User: How does a nanobody grip a patch of strands where greasy and aromatic side chains lie among amides and acids? My target is a WapI family immunity protein from Bacillales.

Target: MEDVNIIMNTETQCLIVEHLYTVENYLTFNIQVKSGGFAGQSNFCISKEKIGEIIQSLEEAYEKLSGRSQIDDYDSDAHLVIKATRLGKVTVSGQIGGSHQEHSMRFEFTSDQTVLERLINLFNVLIR

Starting nanobody: EVQLQESGGGLVQAGGSLRLSCAASGSSISNLAMGWYRQAPGKQREVVAVILAKGKTLYVDSVKGRFTISRDNAKNTVYLQMNSLKPEDTAVYYCNVGPTGGGVEAEWGKGTLVTVSS

Folding the sequences together gives this model.
């Protein structure tokens, strides 16, 4: 597992975003989350256009210490929300797996601005 | 869990066609993206074609225009129609869950060997 894929990984919390492949203008990622004693993973398919929008919203949140970025799967209601909050805290929340599929997991945990920095770096590398 | 079984491979001359099948059991694949992958000797397994849950199909450049991925949800089966085959298409072909956030894990099957002779 490469360092750029690990957005955060502690004993109790994990966000790992691994690019699997790009076909045409769509990127596929495996996203793994650990939160509150639960762990899950699912794949997200996201267009390059949407990745560009996500980068912009992450950069704005990083600069302003406020705001949010939403990362949606094309094929389901699986999603991530990265929200900058007071005192340099960052909330990571969302749903792994689609709600109409056999398994899904809602989650939320608090981290810091390194989440924003690492996601910006990961996505910039992938679309350049 | 989903069990996947590939079939339809064989020996074919360049320019020929084959249709691969991927039969799924254990769970329905109708709400999942599915993909075909291939692995040539000494190389990494690579994606070939994807059919998204909503029906969009995506192909790598090397097969676009020659291969067609499709599904029949009533049969819980995914297909890969391979036309105008070239020797560089020689590989073991596998199916698996595609790129979507399905949360479903499937073990890789044994695959089906496609050999294209010149």
């Amino acid at each position: 597992m490469e360092d750029v894929n690990i957005i955060m990984n502690t004993e109790t919390q994990c966000l790992i975003v691994e690019h699997l492949y790009t076909v045409e203008n769509y990127l596929t990622f495996n996203i793994q989350v650990k939160s509150g004693g639960f762990a899950g993973q699912s794949n997200f398919c996201i267009s390059k256009e949407k990745i560009g929008e996500i980068i912009q919203s992450l950069e704005e949140a990083y600069e302003k210490l406020s705001g949010r970025s939403q990362i949606d799967d094309y094929d389901s209601d699986a999603h991530l929300v990265i929200k900058a909050t007071r005192l340099g805290k960052v909330t990571v929340s969302g749903q792994i797996g689609g709600s109409h599929q056999e398994h899904s997991m809602r989650f939320e945990f608090t981290s810091d601005q390194t989440v924003l920095e690492r996601l910006i770096n990961l996505f910039n590398v992938l679309i350049r | 869990e989903v069990q996947l079984q590939e079939s339809g491979g064989g020996l074919v001359q360049a320019g020929g066609s084959l249709r691969l099948s991927c039969a799924a059991s254990g769970s329905s694949i109708s709400n999942l993206a599915m993909g075909w992958y291939r692995q040539a000797p000494g190389k990494q397994r690579e994606v070939v074609a994807v059919i998204l849950a909503k029906g969009k199909t995506l192909y790598v450049d090397s097969v676009k225009g020659r291969f067609t991925i499709s599904r029949d949800n009533a049969k819980n089966t995914v297909y890969l129609q391979m036309n105008s085959l070239k020797p560089e298409d020689t590989a073991v072909y596998y199916c698996n869950v595609g790129p979507t956030g399905g949360g479903v894990e499937a073990e890789w099957g044994k695959g089906t060997l496609v050999t294209v002779s010149s």

Reply: It has to cover the nonpolar surface while giving polar groups partners. All structures and outcomes here are computed, and none has been checked by experiment. Numbering is sequential along each chain, with no antibody scheme. The best design so far, initially this one, serves as the reference.

User: Give me a call on Val50 to Ile with Thr57 to Asn, both in CDR2: keep, cut or indifferent?

Reply: Keep; predicted binding improves, making this mutant the reference. Val50 rests against the target's Tyr21, and the longer Ile also reaches its Val23, plausibly burying more nonpolar surface. Position 57 only grazes the target's Glu24 either way.

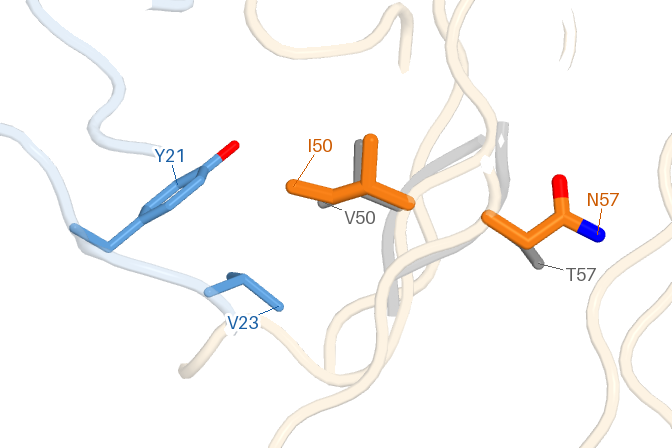
Val50 to Ile and Thr57 to Asn by the target's Tyr21 and Val23, with old side chains gray, new ones orange and target residues blue. Each close-up shows one of several predicted models, with close polar atoms joined by dashes; the text goes by what most predictions agree on, which may be fewer bonds.

User: Does a mutant with Leu52 to Asp, Lys56 to Tyr and Pro99 to Thr retain less affinity than the reference?

Reply: Yes, far less is predicted, and it has no reliable placement. Leu52 lay against the target's Cys45, Tyr74 and Asp75, Lys56 against its Tyr26 and Tyr74, and Pro99 against its Tyr21 and Thr28. Asp52 may be repelled by Asp75, though any of these mutations could contribute.

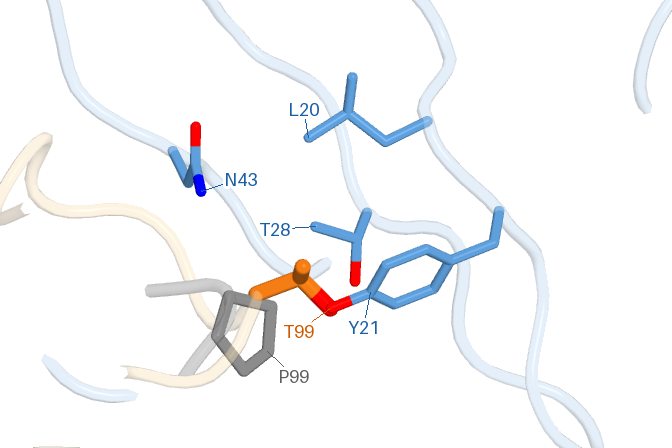
Pro99 to Thr, laid onto the earlier pose, near the target's Tyr21, Thr28 and Asn43.

User: Should Gly98 to Asp and Thr100 to Ile, in CDR3, go into affinity maturation?

Reply: They are optional; predicted binding seems unaffected, so the reference stands. Asp98 turns a faint contact with the target's Asn43 into a hydrogen bond. Ile100, lacking a hydroxyl, gives up threonine's bond to the target's Asp75 and finds no steady partner. Gain and loss may cancel.

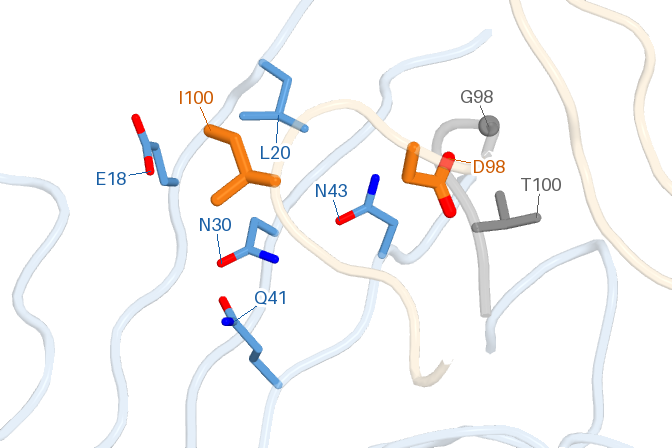
Thr100 to Ile and Gly98 to Asp, old binder laid onto the new pose, near the target's Gln41 and Asn43.

User: Do Tyr59 to Phe and Thr100 to Tyr strengthen binding?

Reply: No, modelled binding stays about the same, and neither is kept. Position 59 bonds to the target's Glu24 through its backbone, which Phe preserves. Tyr100 exchanges the target's Cys45, Asp73 and Asp75 for its Tyr21, apparently an even trade.

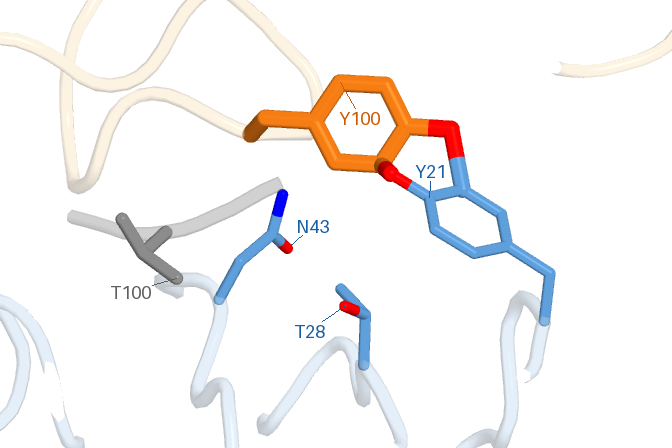
Thr100 to Tyr, old binder laid onto the new pose, near the target's Tyr21, Thr28 and Asn43.

User: State how Tyr59 to Trp with Gly102 to Phe alters the interaction.

Reply: The predicted interaction is greatly diminished, so both are dropped. Trp59 keeps the backbone bond, and Phe102 reaches the target's Ala39, His103 and Met105, which glycine at most brushed. However, the binder's Val60 loses the target's Val23. The bulky rings may shift the binder, but the contacts hardly explain so large a fall.

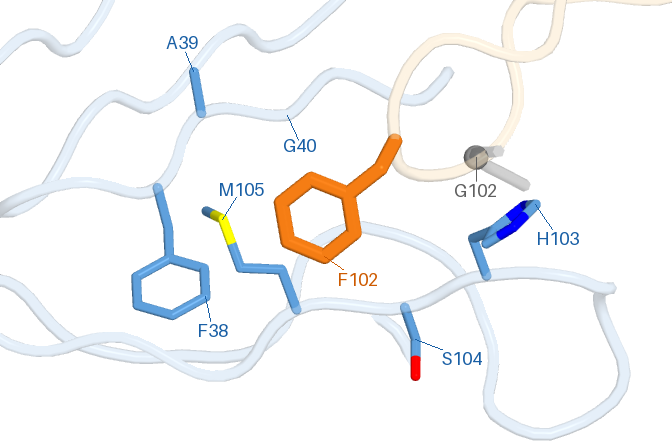
Gly102 to Phe, old binder laid onto the new pose, near the target's Ala39, His103 and Met105.

User: Keep, cut or indifferent on Gly101 to Trp with Val104 to Ala?

Reply: Indifferent; computed binding is flat and the reference stays. Gly101 made backbone hydrogen bonds to the target's Asn43 and Asp73, whereas Trp leans on its His103 and Met105, perhaps compensating with buried surface. Ala104 loses only a marginal contact with the target's Gln101.

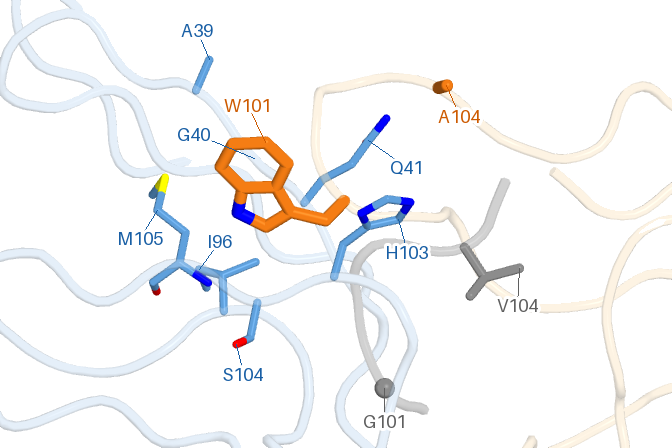
Gly101 to Trp and Val104 to Ala, old binder laid onto the new pose, near the target's His103 and Met105.

User: With Ala33 to Pro in CDR1 and Gly102 to Val, does the nanobody retain less affinity?

Reply: No, it is predicted to hold more, and becomes the reference. Val102 settles against the target's Gly40, Ile96 and His103, so a compact nonpolar group may fit better than Phe did. Pro33, like Ala, only skims the target's Asp75, but could stiffen its loop. Ile50 loses the target's Val23 in this improved design, suggesting that contact is dispensable.

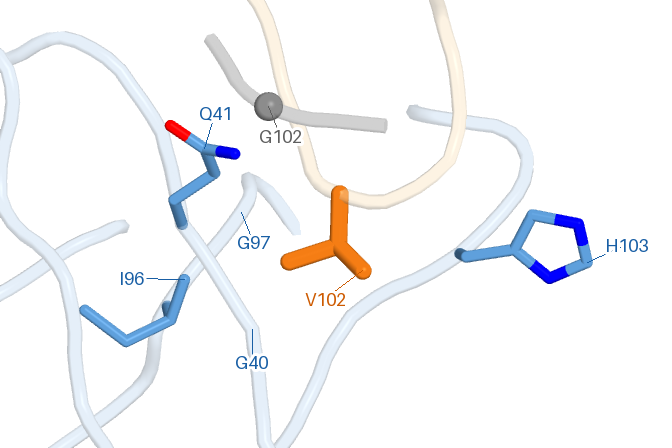
Gly102 to Val, old binder laid onto the new pose, near the target's Gly40, Ile96 and His103.

User: Should Leu58 to Ser and Thr100 to Val go forward for maturation?

Reply: No; they seem to undermine predicted binding severely, leaving no dependable pose. Leu58 spanned the target's Val23, Glu24 and Tyr26, which small, polar Ser could hardly cover. Thr100 bonded backbone to backbone with the target's Asn43. Since position 100 tolerated replacement earlier, Ser58 is the likelier cause.

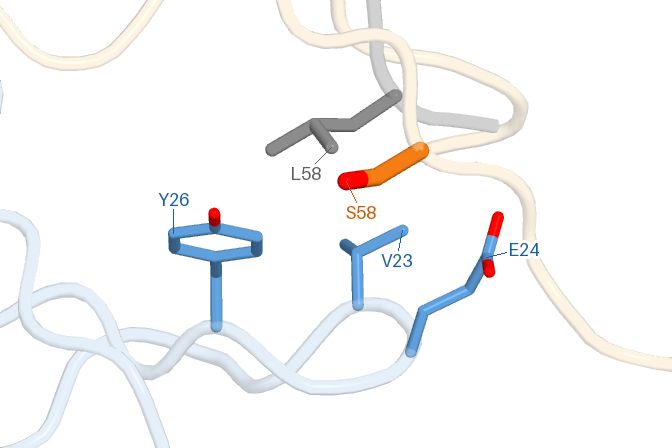
Leu58 to Ser beside the target's Val23, Glu24 and Tyr26.

User: Is binding strengthened by Leu58 to Trp, Gly98 to Ala and Gly103 to Ile?

Reply: No, predicted binding gets much weaker, with no trustworthy arrangement, and the mutant is discarded. The two glycines only brushed the target's Asn43 and His103. Trp may be too large for leucine's place by the target's Val23 and Tyr26, although Ile103 could also restrict CDR3.

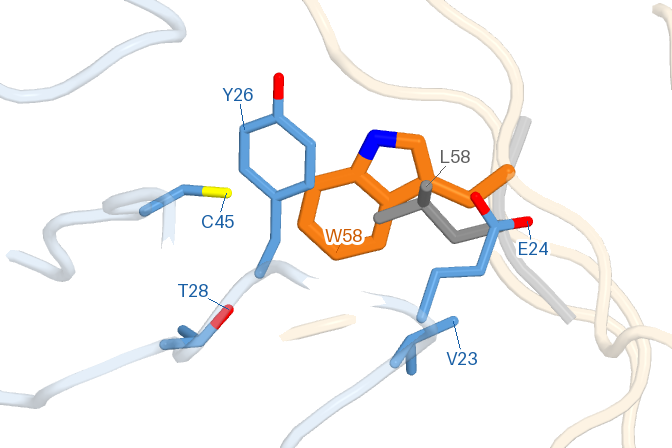
Leu58 to Trp near the target's Val23, Glu24 and Tyr26.

User: How do Leu52 to Lys and Gly101 to Tyr alter the interaction?

Reply: It is sharply diminished in the prediction, and the binder cannot be placed with confidence, so neither stays. Gly101 had a backbone bond to the target's Gln101. Lys52 might seem suited to the target's Asp75, but leucine also covered its Cys45 and Tyr74. Mutants with either charge at 52 fare badly, hinting that nonpolar cover matters more.

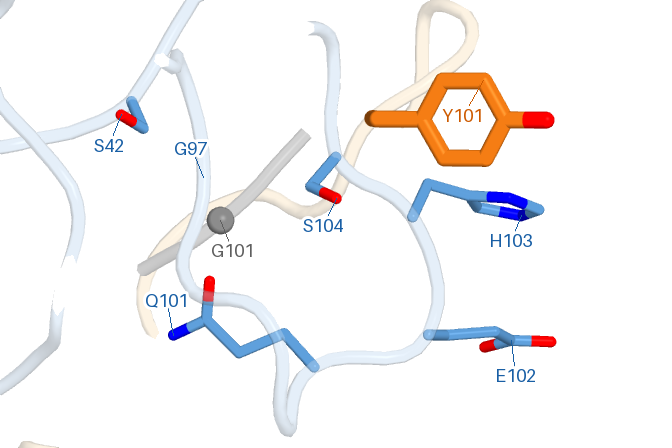
Gly101 to Tyr, laid onto the earlier pose, near the target's Ser42, Gln101 and His103.

User: What is your call on Leu32 to Met, Leu58 to Ile and Tyr59 to Lys?

Reply: Cut; predicted binding worsens greatly and the pose becomes uncertain. Leu32 hardly met the target's Gln101, and Tyr59 bonded through its backbone. Ile58 is as greasy as Leu but branches nearer the backbone, so shape may matter here, unless Met32 or Lys59 is responsible.

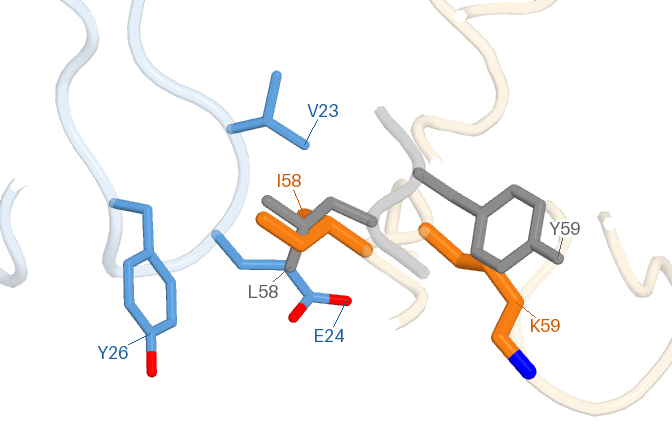
Leu58 to Ile and Tyr59 to Lys beside the target's Val23, Glu24 and Tyr26.

User: Do Asn57 to Thr and Gly98 to Ala leave less affinity than the reference?

Reply: No, more is predicted, and this is the new reference. Both positions still make only glancing contact, with the target's Glu24 and Asn43 respectively. Elsewhere, Asn31 gains a backbone bond to the target's Gln101, and Gly101 one to its Gln41, while Tyr37 loses its hydrogen bond to the target's Tyr21. Ala98 may steady CDR3, and it probably did not cause the Trp58 mutant's decline.

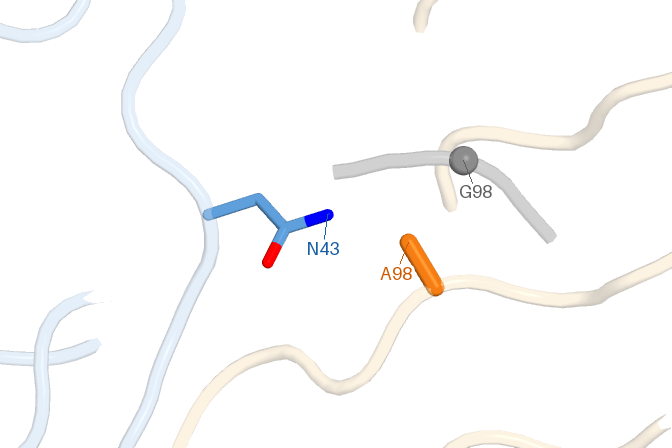
Gly98 to Ala beside the target's Asn43.

User: Do Thr57 to Asn, Leu58 to His and Glu105 to Asn belong in the maturation round?

Reply: No; they seem to undermine modelled binding badly. His58 meets the same target residues as Leu, and Asn105 gains a hydrogen bond to the target's Gln41, but Val60 loses the target's Val23. Asn57 was tolerated before, so I suspect the polar imidazole is a poor substitute for leucine.

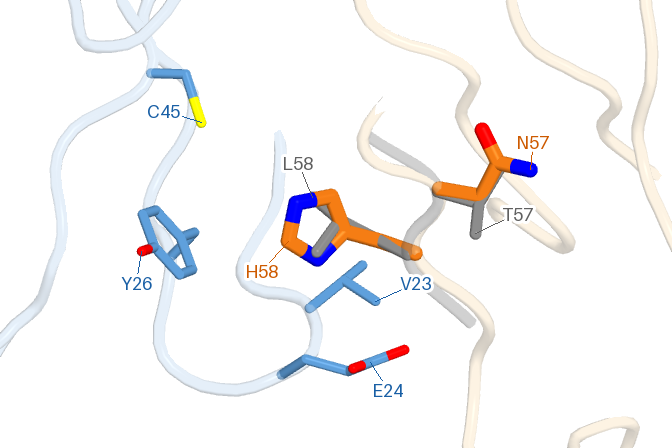
Leu58 to His and Thr57 to Asn near the target's Val23, Glu24 and Tyr26.

User: Do Ile50 to Val, Pro99 to Arg and Val104 to Glu strengthen binding?

Reply: Yes, predicted binding strengthens, and all three enter the reference. Pro99 touched the target's Gln41 and Asn43; Arg lies along its Asn30 and Gln41 and forms a salt bridge with its Glu18. Position 104, previously without a steady partner, bonds to the target's Gln41 through its backbone. Val50 retains the target's Tyr21. The charge pair is a plausible contributor, though never tested alone.

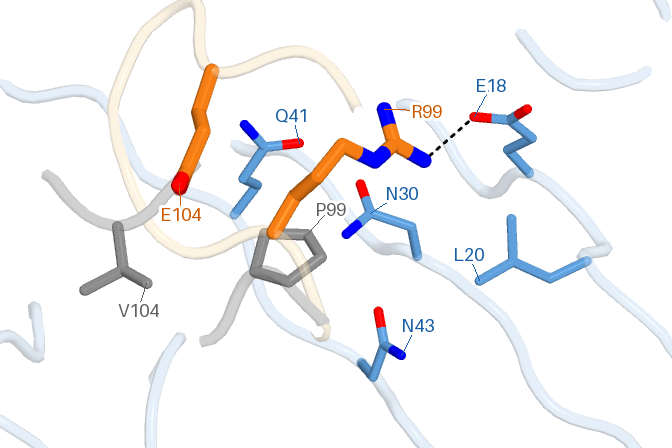
Pro99 to Arg and Val104 to Glu near the target's Glu18, Asn30 and Gln41.

User: State the effect of Pro33 to Lys, Lys54 to Leu and Arg99 to Trp on the interaction.

Reply: The predicted interaction is diminished, so the reference stands. Lys33 gains salt bridges with the target's Asp73 and Asp75. But Leu54 cannot make lysine's hydrogen bond to the backbone of the target's Tyr74, and Trp99 forfeits the bridge to its Glu18. Glu104 also loses the target's Gln41. The losses apparently outweigh the new charge pairs.

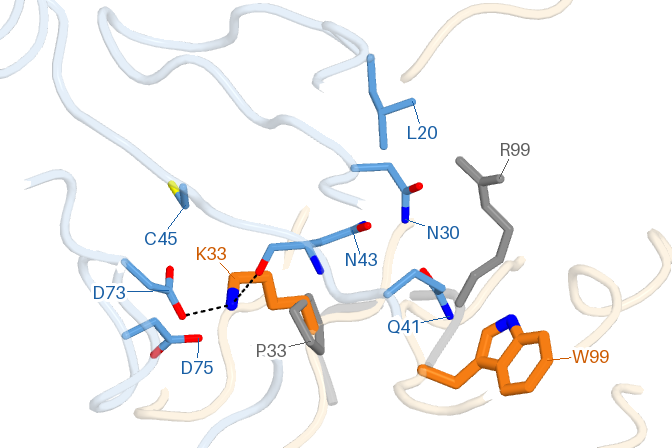
Arg99 to Trp and Pro33 to Lys near the target's Gln41, Asn43, Asp73 and Asp75.

User: Which design is best overall?

Reply: The one carrying Pro33, Ala98, Arg99, Val102 and Glu104. Its modelled interface is confident, and its predicted binding far exceeds the starting nanobody's.

Final sequence: EVQLQESGGGLVQAGGSLRLSCAASGSSISNLPMGWYRQAPGKQREVVAVILAKGKTLYVDSVKGRFTISRDNAKNTVYLQMNSLKPEDTAVYYCNVARTGVGEEAEWGKGTLVTVSS

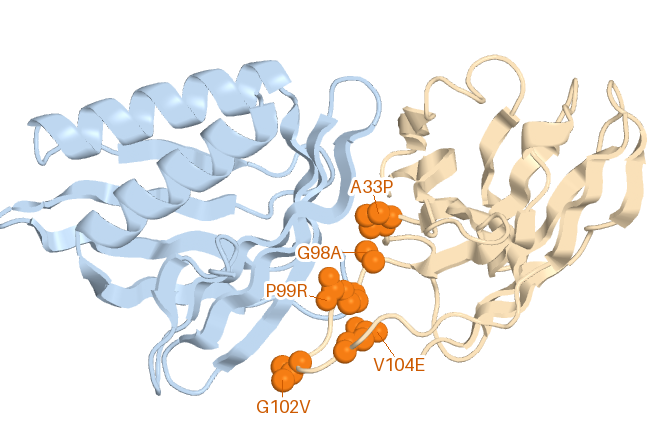
The final complex, target pale blue and binder pale orange, with side chains that differ from the start as orange spheres.

User: What does this target want from a binder?

Reply: The predictions favor nonpolar cover for the target's Tyr21, Val23 and Tyr26, supplied by the binder's Tyr37, Val47, Val50, Leu58 and Val60, with Leu52 over the target's Cys45 and Tyr74. Around that, they favor positive side chains near acids: Arg99 by the target's Glu18, Lys64 by its Glu24 and Lys54 by its Tyr74 and Asp75. In CDR3, compact Ala98 and Val102 accompany backbone bonds to the target's Gln41, while position 100 seems more forgiving.

They disfavor replacing Leu58, putting charge at 52, and combining large rings at 59 and 102. Because the mutations always come in groups, each single-position preference remains an inference.